Design review of a nanobody against a DUF4286 protein

The starting design is a 115-residue nanobody modelled against a DUF4286 domain-containing protein from the FCB group of bacteria. Its CDR1 and CDR2 loops lie against a target helix, while CDR3 runs along a neighbouring strand. All structures and binding changes here come from computer prediction, with nothing measured in the lab.

Target sequence: MGVYIVTINIKRQVEEEWLNWMKEEHIPDIMNAGFFNSYEIFKVVIPDTVSDEAVYQFHYRFNSIDDYYQYAEKAAPEFQRKHSEKFLGKFKASRAILKKID

Starting nanobody: EVQLVESGGGLVQTGDSLRLSCAASGSISDAHFVAWFRQAPGKQRELVARVKRSGSTEYADFAKVRFTISRDTAKQTVYLQMSSLRPEDTAVYYCAVLLGGRQYWGQGTQVTVSS

This is the structural model for those sequences.
């Protein structure tokens, strides 16, 4: 009944490596923690990104805001650390939590 | 849409072995992982074992020596071989699959280990 959105600006030089790691390792590990029931990956096509970065959105769906709070407390720091350690200096991230209204 | 059905649970004694099976209603060959979880009364659900699409396996510490996850890709079936069972292994065991961006769960099968 809500969506956790992670927006990532990623340097184009590492985009392919990063996206493969996201799809095959990082996202599966996040899903395995058991707080989200599905995910979707979007690449931003408009507005045009800066020439050396691509922008992606990762949408993780959850049933209850309590699932998000448990994720944020128990799991998120480790996953964010793993991402940062591997791609230090190559990305920027921002986050939003959405409640479904209709 | 994939349905998962677990079987093979039951009441056993300490030291016994059990093999759990999870039959999928469709192809799970492209799943990012196939896994077994368990949930004991009053506890949070926890990973027992997982096989990623790469072929790599992961086991919880309590399972590393005593449990083996495997799959039969021709039968779209996932197995958990459990040996040297202990009372603390008593739980509902769930099969899980991450496929097409969705996590699918079976209904669970009860394993009860008596002392």
């Amino acid at each position: 009944m809500g969506v956790y959105i992670v927006t990532i600006n990623i340097k184009r030089q590492v985009e392919e490596e990063w996206l493969n790691w996201m799809k095959e390792e990082h996202i599966p590990d996040i899903m395995n923690a058991g707080f989200f029931n599905s995910y979707e990956i979007f690449k931003v096509v408009i507005p045009d990104t800066v020439s050396d970065e691509a922008v992606y959105q990762f949408h993780y769906r959850f049933n209850s805001i309590d699932d998000y709070y448990q994720y944020a407390e128990k799991a998120a720091p480790e996953f964010q650390r793993k991402h940062s350690e591997k791609f230090l200096g190559k990305f920027k991230a921002s986050r939003a939590i959405l409640k479904k209204i209709d | 849409e994939v349905q998962l059905v677990e079987s093979g649970g039951g009441l056993v004694q300490t030291g016994d072995s059990l093999r759990l099976s999870c039959a999928a209603s469709g192809s799970i060959s492209d799943a990012h992982f196939v896994a077994w979880f368990r949930q004991a009364p009053g506890k949070q659900r926890e990973l027992v074992a997982r096989v990623k699409r790469s072929g790599s396996t992961e086991y919880a510490d309590f399972a590393k020596v005593r449990f083996t996850i495997s799959r039969d890709t021709a039968k779209q079936t996932v197995y958990l071989q459990m040996s040297s069972l202990r009372p603390e292994d008593t739980a509902v065991y769930y099969c899980a699959v991450l496929l097409g961006g969705r996590q699918y769960w079976g209904q669970g099968t009860q394993v009860t280990v008596s002392s």

Residues are numbered sequentially along each chain, without an antibody scheme. The binder's His32, Phe33 and Leu98 gather around target Pro28, and its framework residues Phe37 and Leu47 touch target Asn32. From CDR2, Arg50, Lys52 and Arg53 form salt bridges with an acidic patch made of target Glu24, Glu25 and Asp29. In CDR3, Gly101 and Gln103 pair backbone to backbone with target Tyr39 and Asn37, respectively. Each trial modifies the incumbent, meaning the best design so far.

Trial 1, R53S, scores below the starting design, which remains the incumbent. Arg53 forms a salt bridge with target Glu24, and serine is too short and lacks the charge to replace it. The variant has no reliable placement on the target, so the missing bridge is only a likely cause.

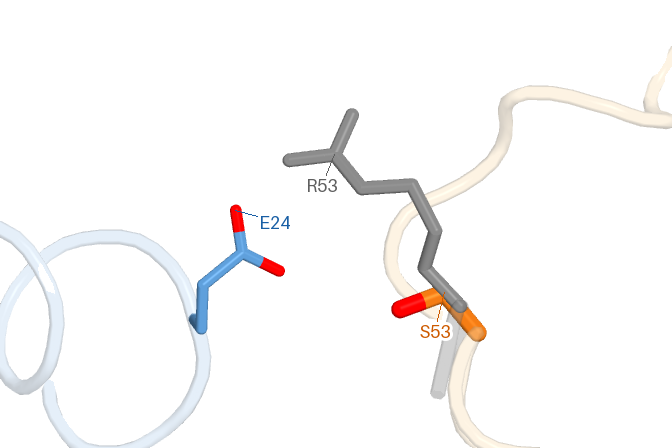
R53S near target Glu24, with the old side chain in gray, the new one in orange and target residues in blue. Here and below, any dashes link polar atoms that lie close in one sampled model; the discussion ignores those that don't recur across predictions.

Trial 2, F33W, is predicted to boost binding. Tryptophan keeps phenylalanine's packing against target Pro28 and Asn32, and its ring NH adds a hydrogen bond to the Pro28 backbone. Binder Gln103 also gains hydrogen bonds to the backbone of target Met31 and Phe36, while binder Phe37 and Leu47 leave Asn32. An aromatic ring that can donate a hydrogen bond seems to suit this helix. F33W is carried forward.

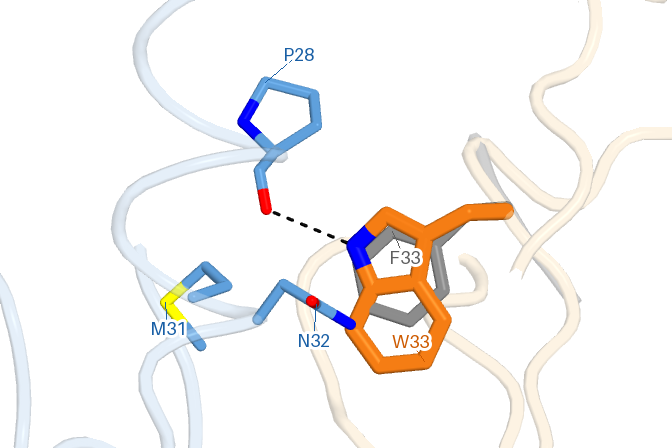
F33W with target Pro28, Met31 and Asn32.

Trial 3, Q103M, is superior by the score. Methionine gives up glutamine's side-chain hydrogen bonds, but keeps the contact with target Met31 and the backbone pairing with Asn37, against which it now also packs. Elsewhere, binder Leu47 returns to target Asn32 and binder Lys52 loses its bridge to Asp29. Nonpolar packing appears to be worth more here than the polar bonds. The incumbent becomes F33W+Q103M.

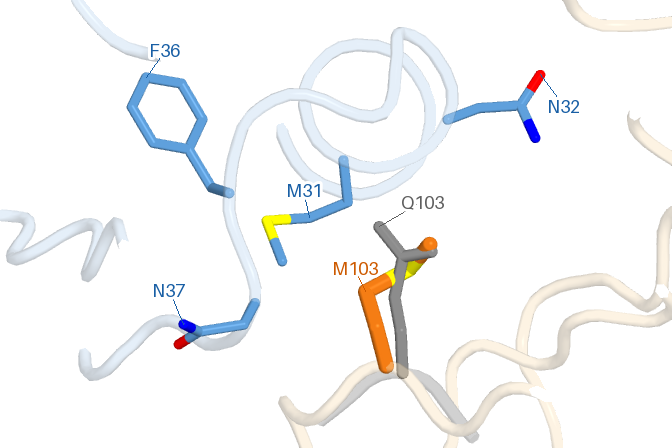
Q103M with target Met31, Asn32, Phe36 and Asn37.

In trial 4, the predicted effect of R102L is strongly negative. Both arginine and leucine at this CDR3 position rest against target Ser38, and the only contact lost is between binder Met103 and target Met31. The contacts do not explain so large a drop.

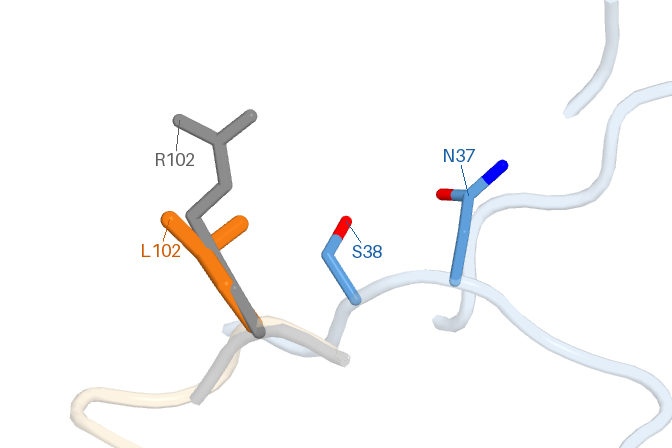
R102L beside target Asn37 and Ser38.

Trial 5, G101Y, scores far below the incumbent. Gly101 pairs with the backbone of target Tyr39, whereas the tyrosine variant finds no dependable binding position. A bulky ring may be hard to accommodate where the two backbones come so close.

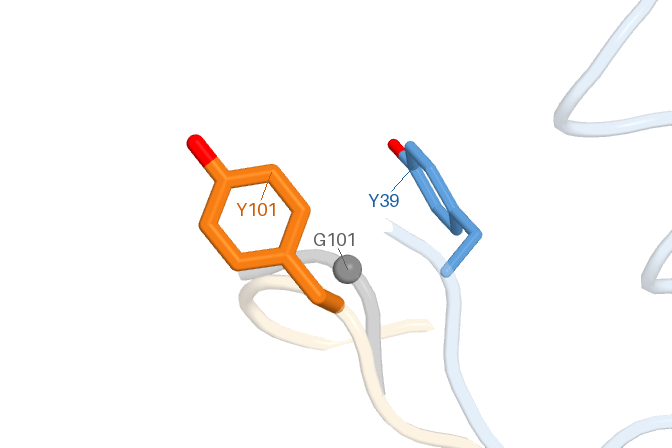
G101Y beside target Tyr39.

Trial 6, G101W, is expected to give a much weaker binder. The complex is again uncertain, leaving no assurance that the bond to target Tyr39 survives. Together with tyrosine, this suggests that large aromatic side chains crowd the edge of the strand.

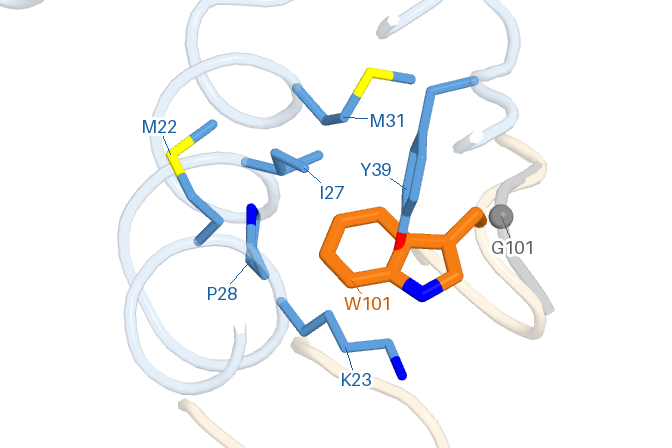
G101W overlaid on the incumbent's pose, with target Met22, Lys23, Ile27, Pro28, Met31 and Tyr39.

Trial 7, L98W, is predicted to diminish binding sharply. Leu98 in CDR3 sits against target Pro28, Met31 and Tyr39, a hydrophobic patch between helix and strand. Tryptophan is probably too large for that space, although the variant's structure is too uncertain to show it.

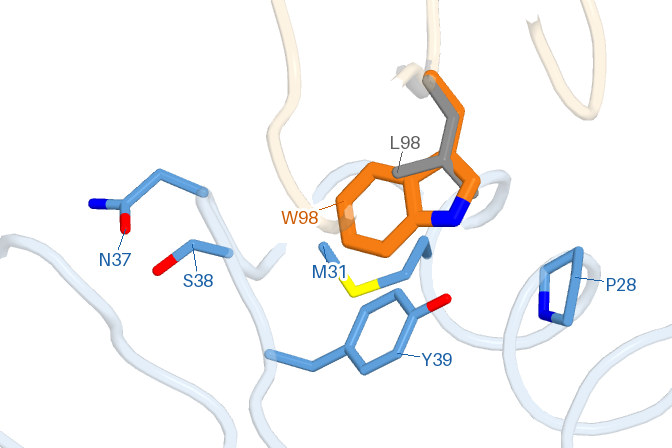
L98W overlaid on the incumbent's pose, with target Pro28, Met31, Asn37, Ser38 and Tyr39.

Trial 8, K52H, is far inferior by the score. The incumbent's Lys52 forms a salt bridge with target Glu25, and the variant cannot be placed with confidence. Histidine is shorter and mostly uncharged at neutral pH, which plausibly makes it a poor partner for the acidic patch.

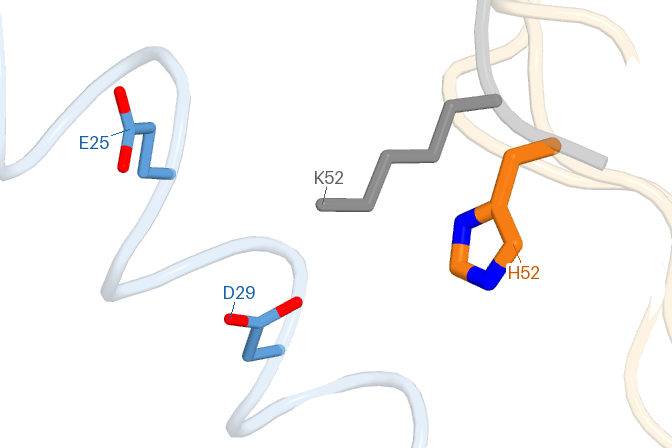
K52H with target Glu25 and Asp29.

Trial 9, L98F, scores far below the incumbent. No trustworthy arrangement emerges to replace leucine's packing against target Pro28, Met31 and Tyr39. Since phenylalanine is also hydrophobic, its size and flat shape are the likelier problem.

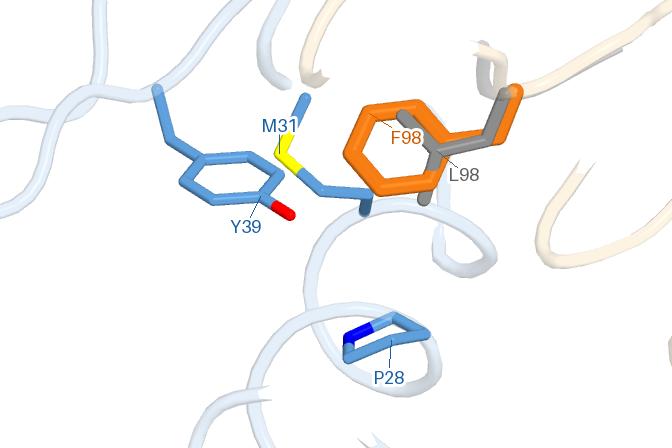
L98F overlaid on the incumbent's pose, with target Pro28, Met31 and Tyr39.

Trial 10, G101K, scores about level with the incumbent and is not kept. Lysine preserves the backbone bond to target Tyr39, packs against that residue and reaches target Glu40 for a salt bridge. Binder Phe37 and Lys52 gain contacts with target Gly34 and Asp29, respectively, but binder Leu98 loses Tyr39, which may offset the gains. The position evidently accepts a flexible side chain as well as glycine.

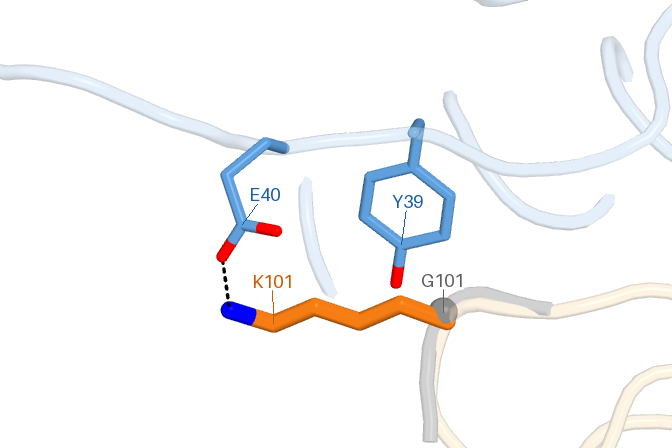
G101K with target Tyr39 and Glu40.

In trial 11, R53Y has a strongly negative predicted effect. The salt bridge to target Glu24 disappears, and tyrosine makes no lasting contact in its place. With small and large neutral residues both faring worse, arginine's charge seems to be what matters.

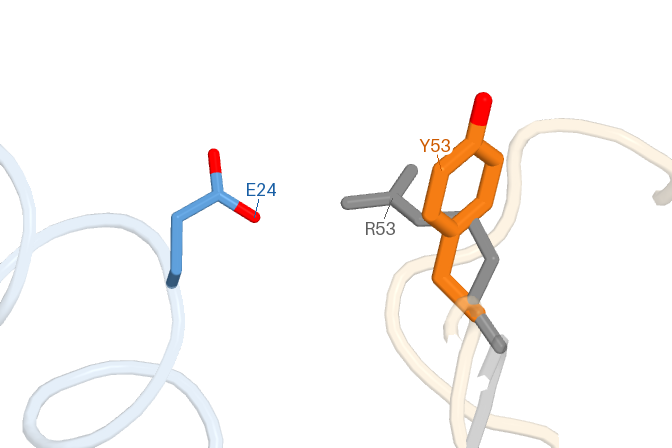
R53Y near target Glu24.

Trial 12, M103W, is expected to produce a far weaker binder. Met103 lies against target Met31 and Asn37 while its backbone pairs with the strand, and the variant settles into no clear binding mode. The rigid indole may not fit where a slim, flexible chain does.

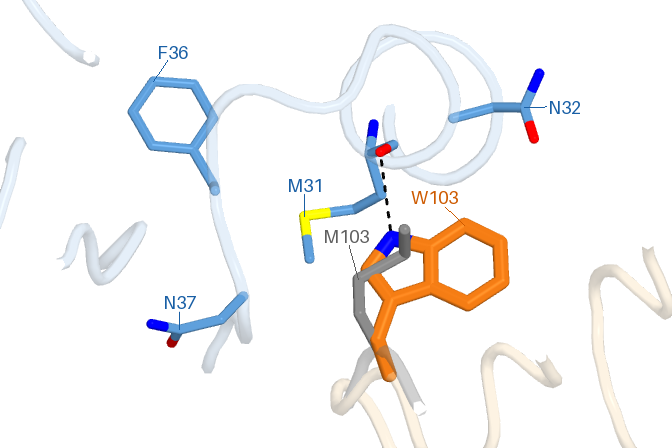
M103W with target Met31, Asn32, Phe36 and Asn37.

Trial 13, L98D, is predicted to diminish binding greatly. The variant has no reliable pose, but in leucine's place aspartate would put a charge against target Pro28, Met31 and Tyr39. The likely cost is lost hydrophobic packing plus the burial of an unpaired carboxylate.

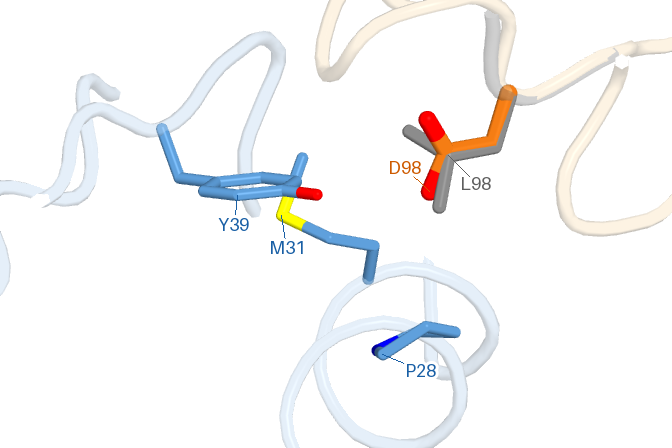
L98D overlaid on the incumbent's pose, with target Pro28, Met31 and Tyr39.

Trial 14, H32Q, leaves predicted binding about unchanged and is not adopted. The incumbent's His32 packs against target Pro28, whereas glutamine hydrogen bonds to target Tyr39. Binder Lys52 also regains its bridge to Asp29. The exchange appears to be roughly even.

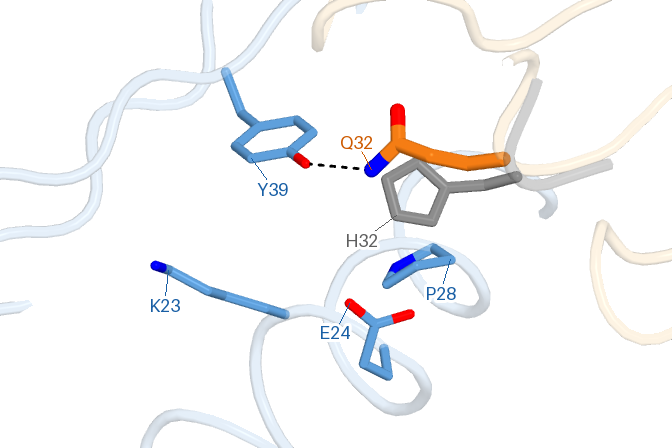
H32Q with target Lys23, Glu24, Pro28 and Tyr39.

Trial 15, R50K, is about equal by the score, so the incumbent stands. Lysine reproduces arginine's salt bridge to target Asp29 and its packing against Asn32, as might be expected of another long cation. Binder Glu58 comes near the similarly charged Asp29, without an evident net penalty.

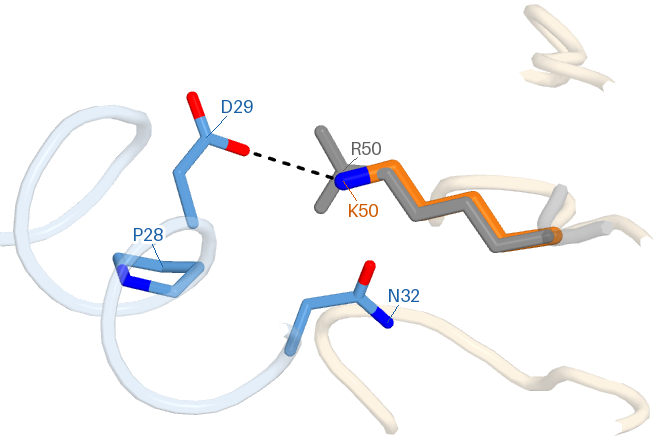
R50K with target Pro28, Asp29 and Asn32.

In trial 16, the predicted effect of M103L is roughly neutral, and methionine stays. Leucine retains the backbone bond and packing with target Asn37 but drops Met31, while binder Leu47 loses target Asn32. A medium-sized aliphatic chain against Asn37 therefore seems sufficient.

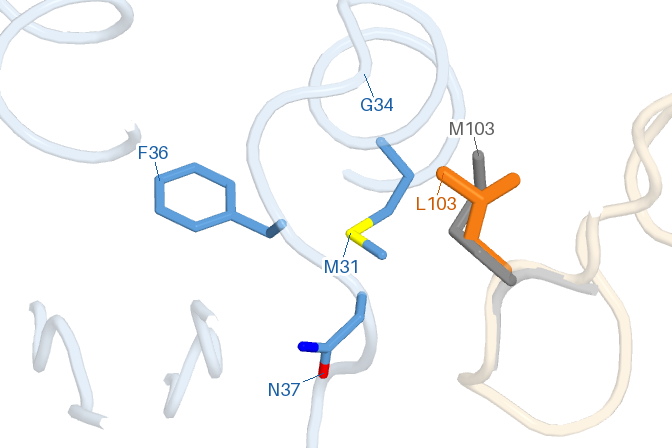
M103L with target Met31, Gly34, Phe36 and Asn37.

Trial 17, R50T, scores above the incumbent. Threonine forfeits the salt bridge to target Asp29, but keeps the packing against Asn32 and adds a hydrogen bond to it. Binder Lys52 switches from target Glu25 to Asp29, and binder Phe37 meets target Gly34. A short polar residue may let the framework sit closer while Lys52 takes over the charge pairing. R50T is carried forward.

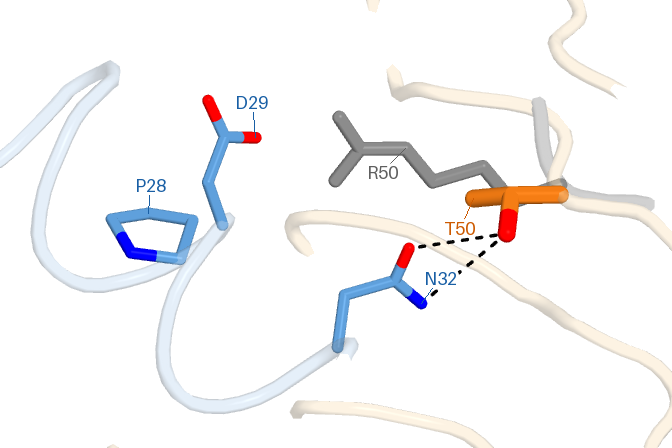
R50T with target Pro28, Asp29 and Asn32.

Trial 18 repeats L98F on the new incumbent and is inferior by the score. This time phenylalanine touches the same target residues as leucine, namely Pro28, Met31 and Tyr39. However, binder Gly101 loses its backbone bond to Tyr39, and binder Leu47 and Lys52 part from Asn32 and Asp29. New hydrogen bonds from binder His32 to target Glu24, and from binder Arg45 to target Gly34 and Asn37, do not compensate. The ring seems to fit only by shifting the rest of the interface.

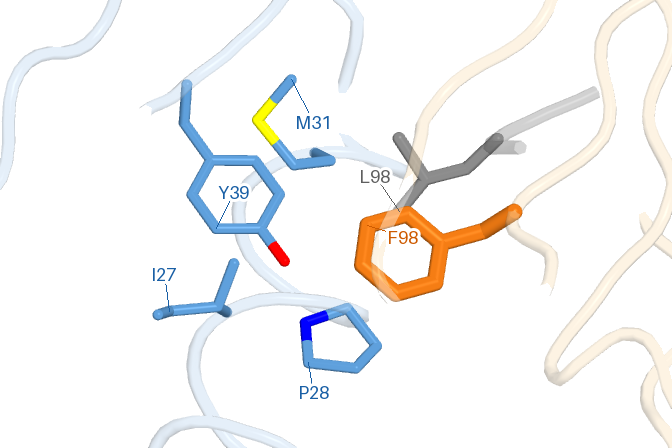
L98F with target Ile27, Pro28, Met31 and Tyr39.

The best design overall is F33W+R50T+Q103M, which is expected to be a much stronger binder than the start. In its confidently predicted interface, Trp33 also touches target Met31, and framework Gln44 hydrogen bonds to target Gln70 and Lys74.

Final nanobody: EVQLVESGGGLVQTGDSLRLSCAASGSISDAHWVAWFRQAPGKQRELVATVKRSGSTEYADFAKVRFTISRDTAKQTVYLQMSSLRPEDTAVYYCAVLLGGRMYWGQGTQVTVSS

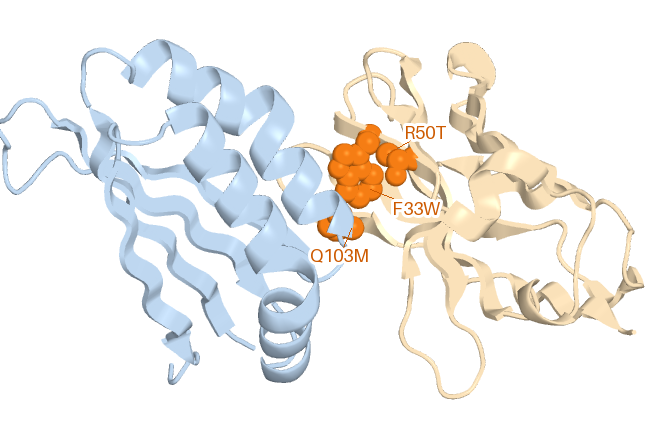
The final complex, with the target in pale blue, the binder in pale orange and the side chains that differ from the start as orange spheres.

The predictions favor a binder that covers target Pro28, Met31 and Asn32 while pairing its CDR3 backbone with target Asn37 and Tyr39. On the binder, that means tryptophan at 33 and threonine at 50 for packing combined with hydrogen bonding, leucine at 98 for the hydrophobic patch, and methionine or leucine at 103. Position 101 takes glycine or lysine, and 32 takes histidine or glutamine. The predictions also favor keeping Lys52 facing the acidic patch, along with Arg53 and Arg102, although Arg53 shows no steady contact in the final model and the importance of Arg102 is unexplained. They disfavor removing those positive charges, placing aspartate at 98, or putting large aromatic rings at 98, 101 or 103.